# Editing a nanobody against a DUF4178 domain-containing protein

The target, a DUF4178 domain-containing protein from Micromonosporaceae: MVPSWEGSLLAGTVAWRILRASQEGQRMPRMHDTQPLYLLTVECYEFVDDGWPPWVKARLVDADGNTWHFAEKTPMFFDQDEPTGSTPLPVMGNGRCEILQSGLDSQGNEILVVRAEVEAIEDDICEFRVRPEQIAGRWNA

The starting nanobody: EVQLVESGGGLVQTGDSLRLSCAASGSTLSSYTAAWFRQAPGKQRELVARVTSSGETDYADFAKVRFTISRDTAKQTVYLQMSSLRPEDTAVYYCAVAVRRYEYWGQGTQVTVSS

The site includes the target's exposed W52 and P53, nearby K73, a helical turn at P75–F77 and an acidic loop at D79–E82. R96 and the W139–A141 tail lie alongside. Numbering is sequential along each chain, with no antibody scheme.

Nothing here is measured in a lab: structures and outcomes alike are computed. Edits are always to the binder, and each trial is compared with the current lead, initially the starting nanobody.

## Trial 1

Claim: the T33V/A98P/Y104R variant and the current lead are predicted to bind about equally. True or false?

Result: False; predicted binding is far worse, with no reliable pose. In the lead, CDR1's T33 and CDR3's A98 both lie against target W52, while Y104 makes no lasting contact. Valine cannot form T33's hydrogen bond to target E82, and proline may strain CDR3, but neither effect is isolated.

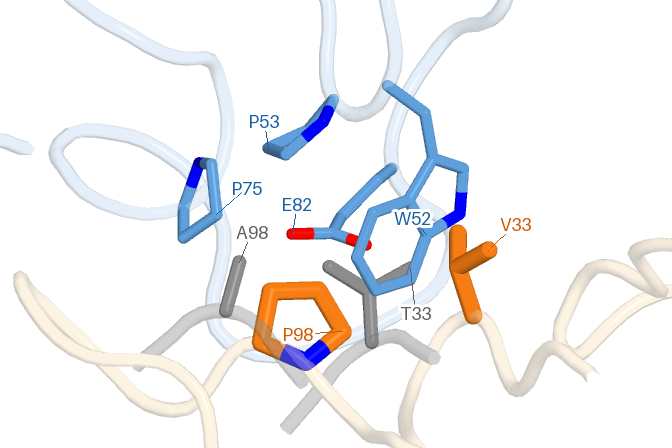
A98P and T33V near target W52, P53, P75 and E82, with old side chains gray, new ones orange and target residues blue. Here and below, any dashes link polar atoms that lie close in one sampled model; a bond that most other predictions lack is treated as absent in the text.

## Trial 2

Assess whether T33L/A34V/T52A is likely to gain or lose predicted affinity.

Result: Likely to lose affinity. L33 spreads over target W52, P53 and P54, and still touches E82 without hydrogen bonding to it. Binder positions 34 and 52 keep similar contacts. Hydrogen bonds to target M76, D79 and D81 also disappear, perhaps outweighing the added nonpolar contact.

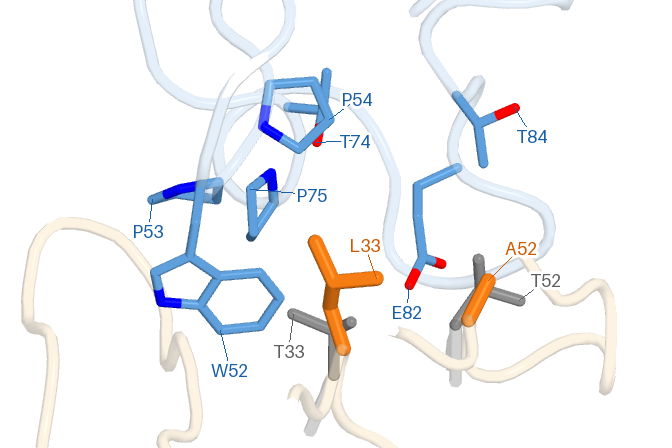
T33L and T52A near target W52, P53, P54 and E82.

## Trial 3

Can you tell me whether predicted binding gets worse or better with R100K?

Result: Better, most likely, and this variant becomes the current lead. The CDR3 lysine keeps arginine's salt bridge to target D79 and hydrogen bond to the P75 backbone, but gives up polar bonds to M76 and E117. Binder S31 now rests against target D79. These contacts do not readily explain the gain.

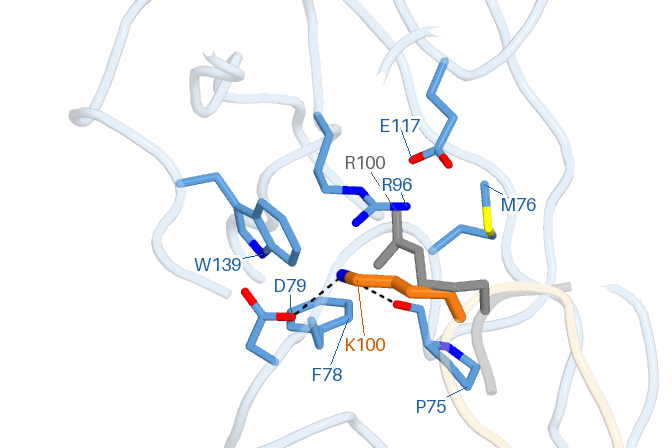
R100K among target P75, M76, D79, R96 and E117.

## Trial 4

Does S53Y/S54D/R101E strengthen binding in the model?

Result: No, predicted binding gets much weaker, and no dependable pose emerges. The lead's CDR2 serines hydrogen bond to the target's acidic loop, and its R101 bonds to the backbone of target E117. Adding negative charge near these acidic residues may cause repulsion, while tyrosine may crowd the loop.

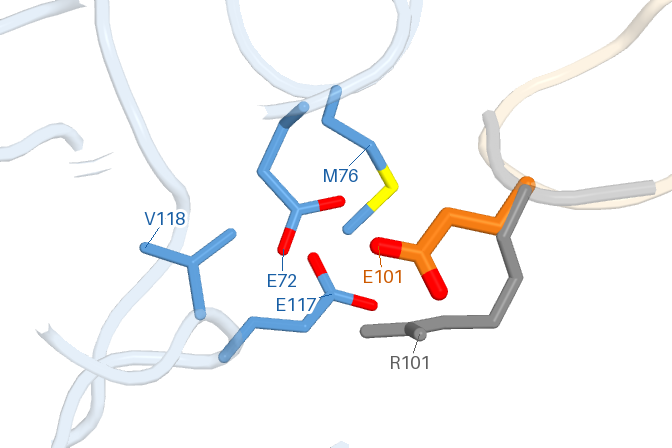
R101E, overlaid on the lead's pose, near target E72, M76 and E117.

## Trial 5

Is my colleague right that S30H/T33V/S53A is expected to bind more poorly than the current lead?

Result: Yes, the prediction is far poorer, and the pose is uncertain. Binder S30 only grazes target A141, but T33 and S53 both hydrogen bond to target E82. Valine and alanine lack their hydroxyl groups, which plausibly leaves that carboxylate short of partners.

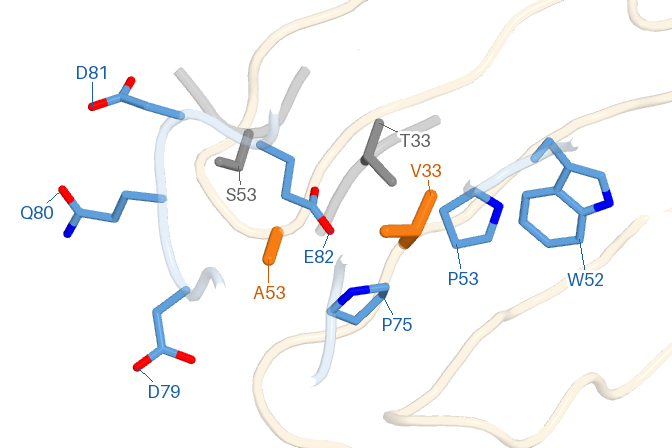
T33V and S53A near target W52 and D79–E82.

## Trial 6

Claim: R50L/K100L/E103F leaves predicted binding about the same. True or false?

Result: False; it is far worse, with no trustworthy pose. In the lead, R50 bonds to the backbone of target G51 and flanks W52, K100 pairs with target D79, and E103 pairs with target K73. Nonpolar replacements cannot supply these polar bonds, though which loss matters most is unknown.

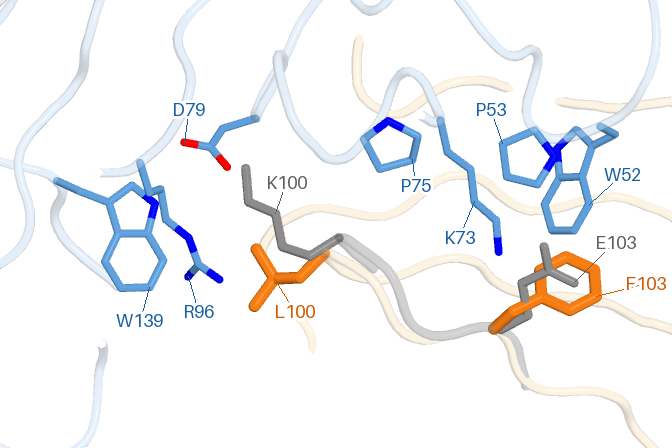
K100L and E103F, overlaid on the lead's pose, near target P53, K73 and D79.

## Trial 7

Assess whether T33P/A98V/Y102T is likely to gain or lose predicted affinity.

Result: Likely to gain affinity, and all three edits carry forward. The pose shifts. P33 rests against target E82, giving up threonine's hydrogen bond and its contact with target W52. V98 keeps touching target W52 and trades P53 for P75, while T102 only brushes target Q26.

Binder K100 now reaches target A141, and R101 meets target P75 and the M76 backbone. Valine may fill the nonpolar patch better than alanine, but the gain belongs to the combination.

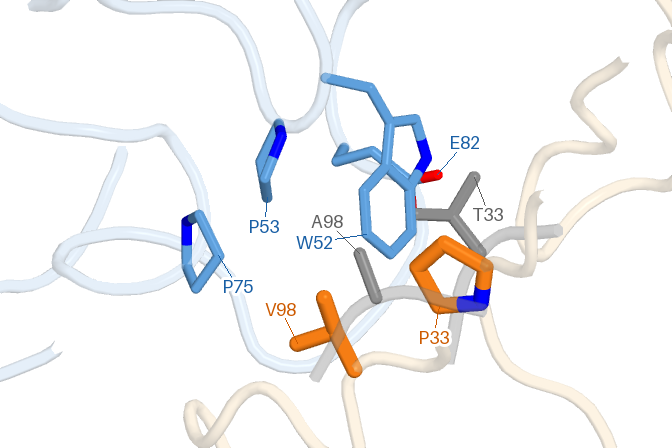
A98V and T33P near target W52, P53, P75 and E82.

## Trial 8

Can you tell me whether predicted binding gets worse or better with P33D/V97R/E103T?

Result: Much worse, most likely; the model finds no convincing pose. Aspartate puts a negative charge where the lead's P33 meets target E82, and threonine cannot keep E103's salt bridge to target K73. Arginine also adds bulk at CDR3 position 97, which only skims target W52. Any of these could contribute.

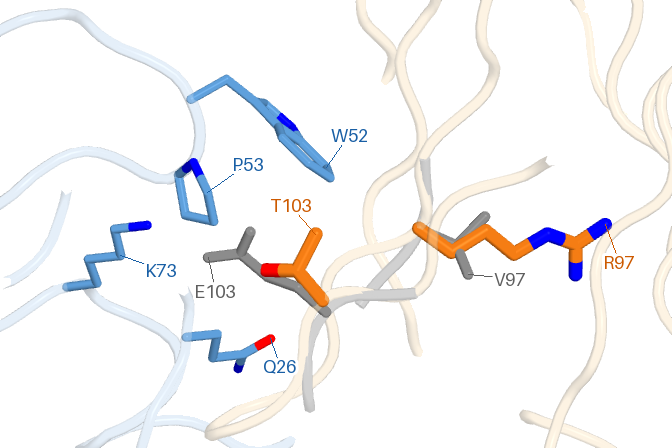
E103T and V97R, overlaid on the lead's pose, near target Q26, W52, P53 and K73.

## Trial 9

Does S31H/P33Y/E103R strengthen binding in the model?

Result: No, predicted binding drops sharply, leaving the pose unresolved. Arginine at binder position 103 would face target K73 with a like charge. Rings also replace S31, which lightly touches target Q80, and P33, beside target E82. Repulsion and crowding are both plausible.

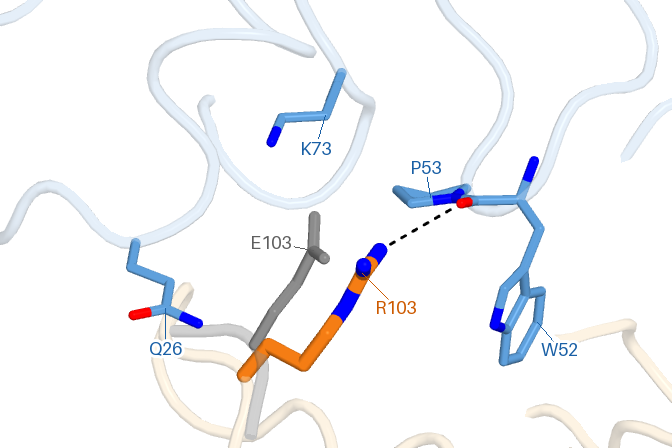
E103R near target Q26, W52, P53 and K73.

## Trial 10

Is my colleague right that A35L is expected to bind more poorly than the current lead?

Result: Yes, far more poorly in the prediction, with no reliable pose. Binder A35 sits directly against target W52. Since this edit stands alone, it suggests that alanine's methyl group leaves room for the tryptophan ring and leucine takes up that space.

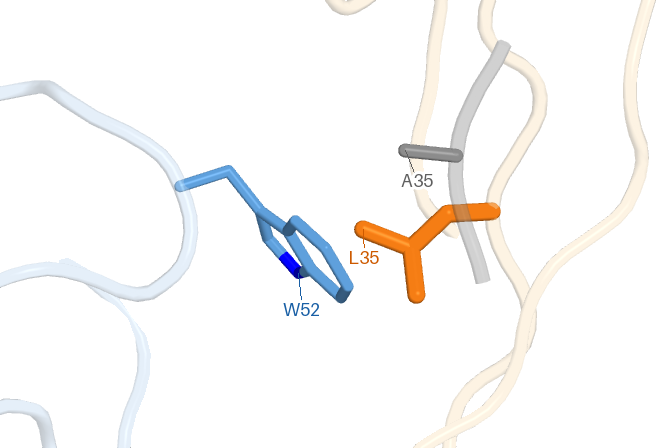
A35L beside target W52.

## Trial 11

Claim: the S30G/T52A/K100R variant and the current lead are predicted to bind about equally. True or false?

Result: False; the variant is predicted to bind better and becomes the current lead. Where K100 simply touched target A141, R100 also lies against W139, bonds to the N140 backbone and uses its own backbone to bond to D79. Binder G30 grazes target Q80, and A52 remains peripheral.

The backbones of binder L29 and S31 gain hydrogen bonds to target Q80, although R101 loses a salt bridge to target D79. Glycine may help CDR1 settle. Arginine's surroundings have changed since trial 3, which may explain why it now belongs to an improvement.

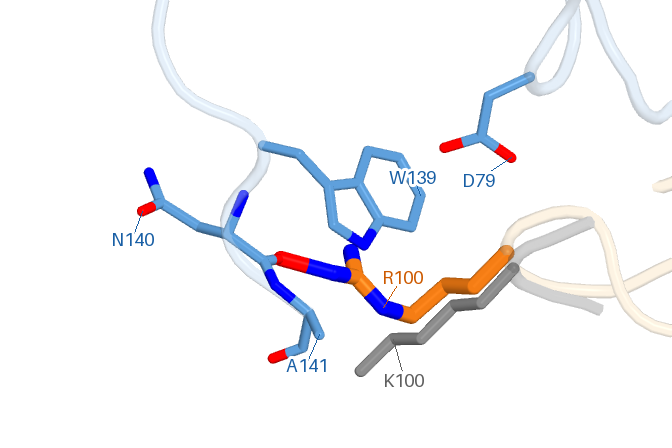
K100R near target D79, W139, N140 and A141.

## Trial 12

Assess whether A34I is likely to gain or lose predicted affinity.

Result: Likely to lose a great deal, with no dependable pose. Binder A34 hardly meets target W52, so direct contacts explain little. This position usually faces a nanobody's core, where isoleucine might displace the neighbors that hold the tryptophan. A34V was also part of a setback in trial 2.

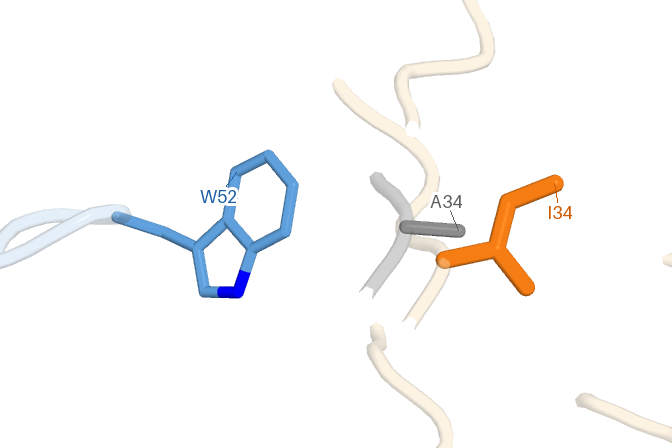
A34I near target W52.

## Trial 13

Can you tell me whether predicted binding gets worse or better with P33L/A52L/E103D?

Result: Worse, most likely. The pose shifts, with L33 touching target W52, P54 and P75, and binder L52 meeting target E82. D103 keeps the salt bridge to target K73 but no longer reaches P53. CDR2 gains bonds to the acidic loop, yet CDR1's backbone bonds to target Q80 vanish. The leucines may pull the binder out of register.

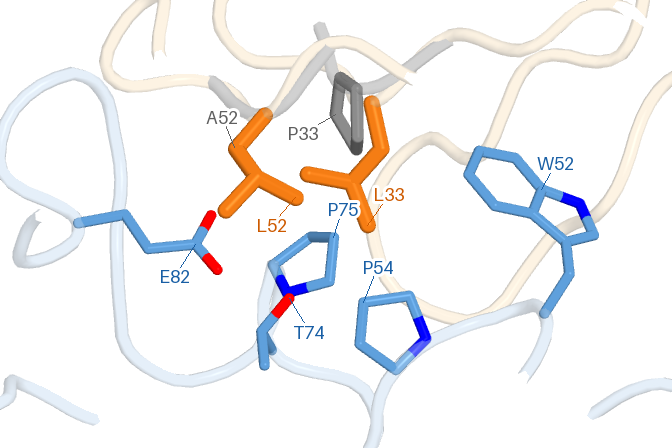
P33L and A52L, with the lead overlaid on the new pose, near target W52, P54, P75 and E82.

## Trial 14

Does L29Y/G30V/S53V strengthen binding in the model?

Result: No, predicted binding gets weaker. Y29 gains a hydrogen bond to target D79 but loses L29's backbone bond to Q80, and V30 remains marginal. V53 still touches target Q80 but loses serine's hydrogen bonds to E82, a plausible cost. Binder R100 and R101 also leave target W139.

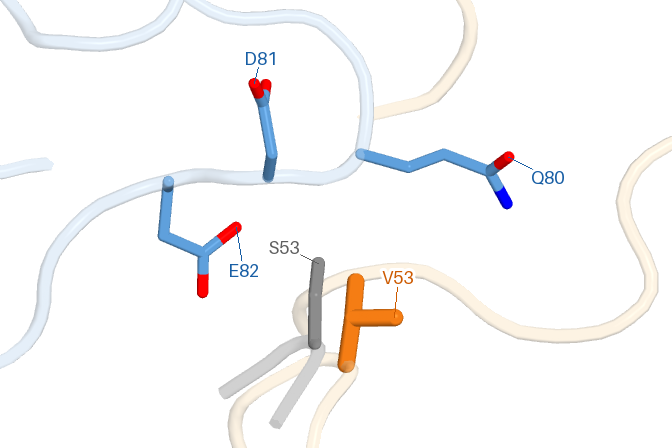
S53V beside target Q80, D81 and E82.

## Trial 15

Is my colleague right that L29V/V98G/E103N is expected to bind more poorly than the current lead?

Result: Yes, much more poorly in the prediction. The pose shifts, and V29 loses steady contact with the target. G98 only skims target W52 and P75, where valine sat snugly. N103 hydrogen bonds to target K73 and the W52 backbone but cannot form a salt bridge. Weaker packing and the lost charge pair may both matter.

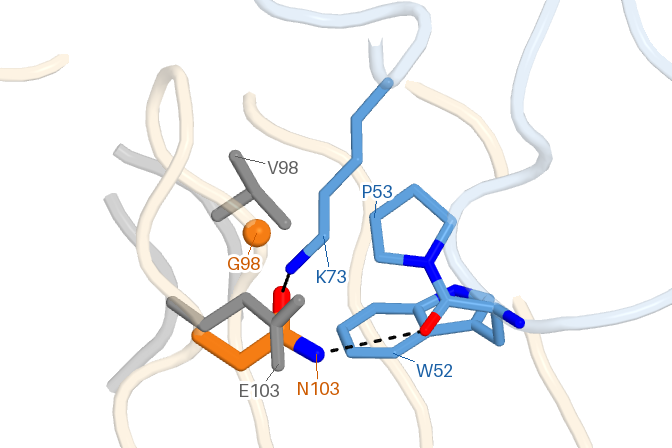
E103N and V98G, with the lead overlaid on the new pose, near target W52, P53 and K73.

## Trial 16

Claim: P33D/A35G/R101Q leaves predicted binding about the same. True or false?

Result: False; it is far worse, and the pose is uncertain. The lead's R101 lies among target P75, F77, F78, R96 and W139, bonding to the backbones of M76 and N94. Glutamine may be too short to do this. Glycine also removes the methyl against target W52, and aspartate again confronts target E82.

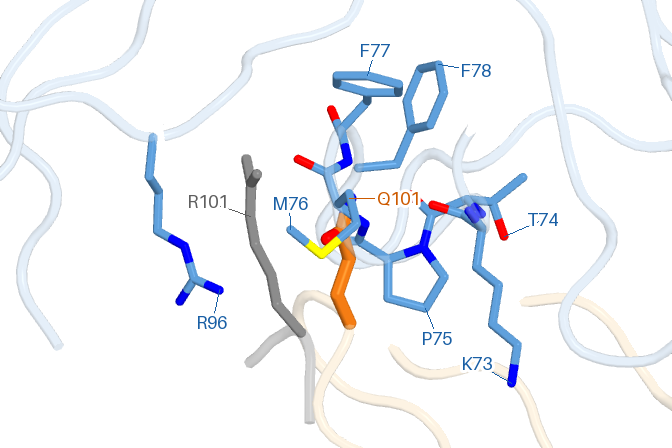
R101Q, overlaid on the lead's pose, near target P75, M76, F77, F78 and R96.

## Trial 17

Assess whether G30D/S31G/R100W is likely to gain or lose predicted affinity.

Result: Likely to lose affinity. The backbones of D30 and G31 bond to target Q80, though L29's no longer does. W100 touches target A141 but loses arginine's contacts with D79, W139 and N140, suggesting that a rigid ring follows this surface less well.

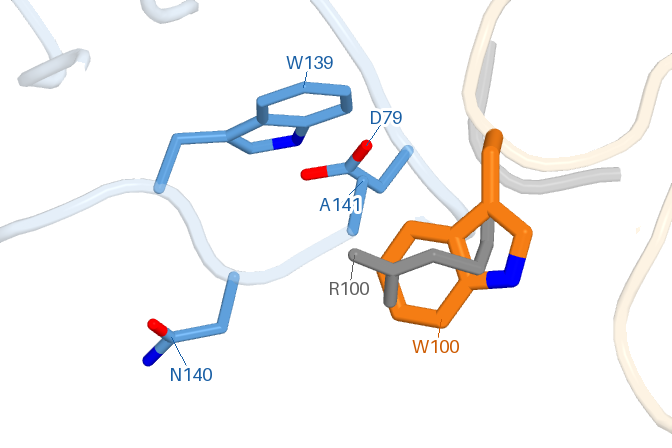
R100W near target D79, W139, N140 and A141.

## What does this target want from a binder?

The best design comes from trial 11 and is predicted to bind far better than the start, with a confidently modelled interface. It carries S30G/T33P/T52A/A98V/Y102T, with arginine restored at position 100.

Its sequence: EVQLVESGGGLVQTGDSLRLSCAASGSTLGSYPAAWFRQAPGKQRELVARVASSGETDYADFAKVRFTISRDTAKQTVYLQMSSLRPEDTAVYYCAVVVRRTEYWGQGTQVTVSS

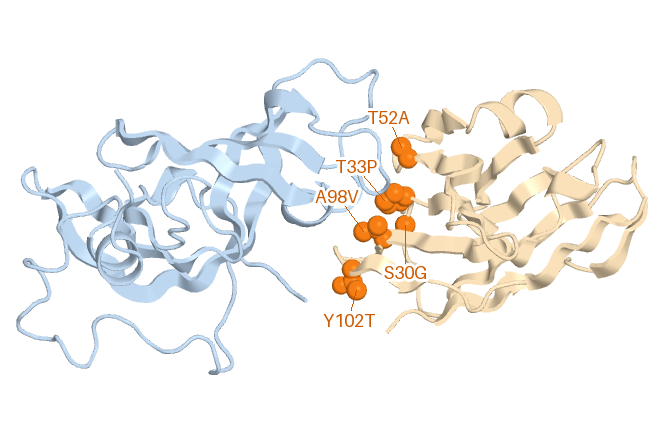
The final complex, with the target pale blue, the binder pale orange and side chains that differ from the start as orange spheres.

The predictions favor a close-fitting pocket for target W52, formed by binder A35, F37, R50, A96 and V98. Alanine suits positions 34 and 35, where isoleucine and leucine, respectively, are each very costly alone.

Along the target's acidic loop, they favor CDR1 backbone bonds to Q80, with compact P33 and a hydrogen-bonding S53 against E82. Binder E56 adds hydrogen bonds to target T84 and S86. In CDR3, they favor long, basic side chains at 100 and 101, reaching the target's tail and helical turn, and glutamate at 103 to pair with target K73 while touching P53.

The predictions disfavor bulky or acidic residues at binder position 33, loss of the hydroxyl at 53, and replacement of R101 or E103. These last preferences come from combined edits, so they are less certain for any single position.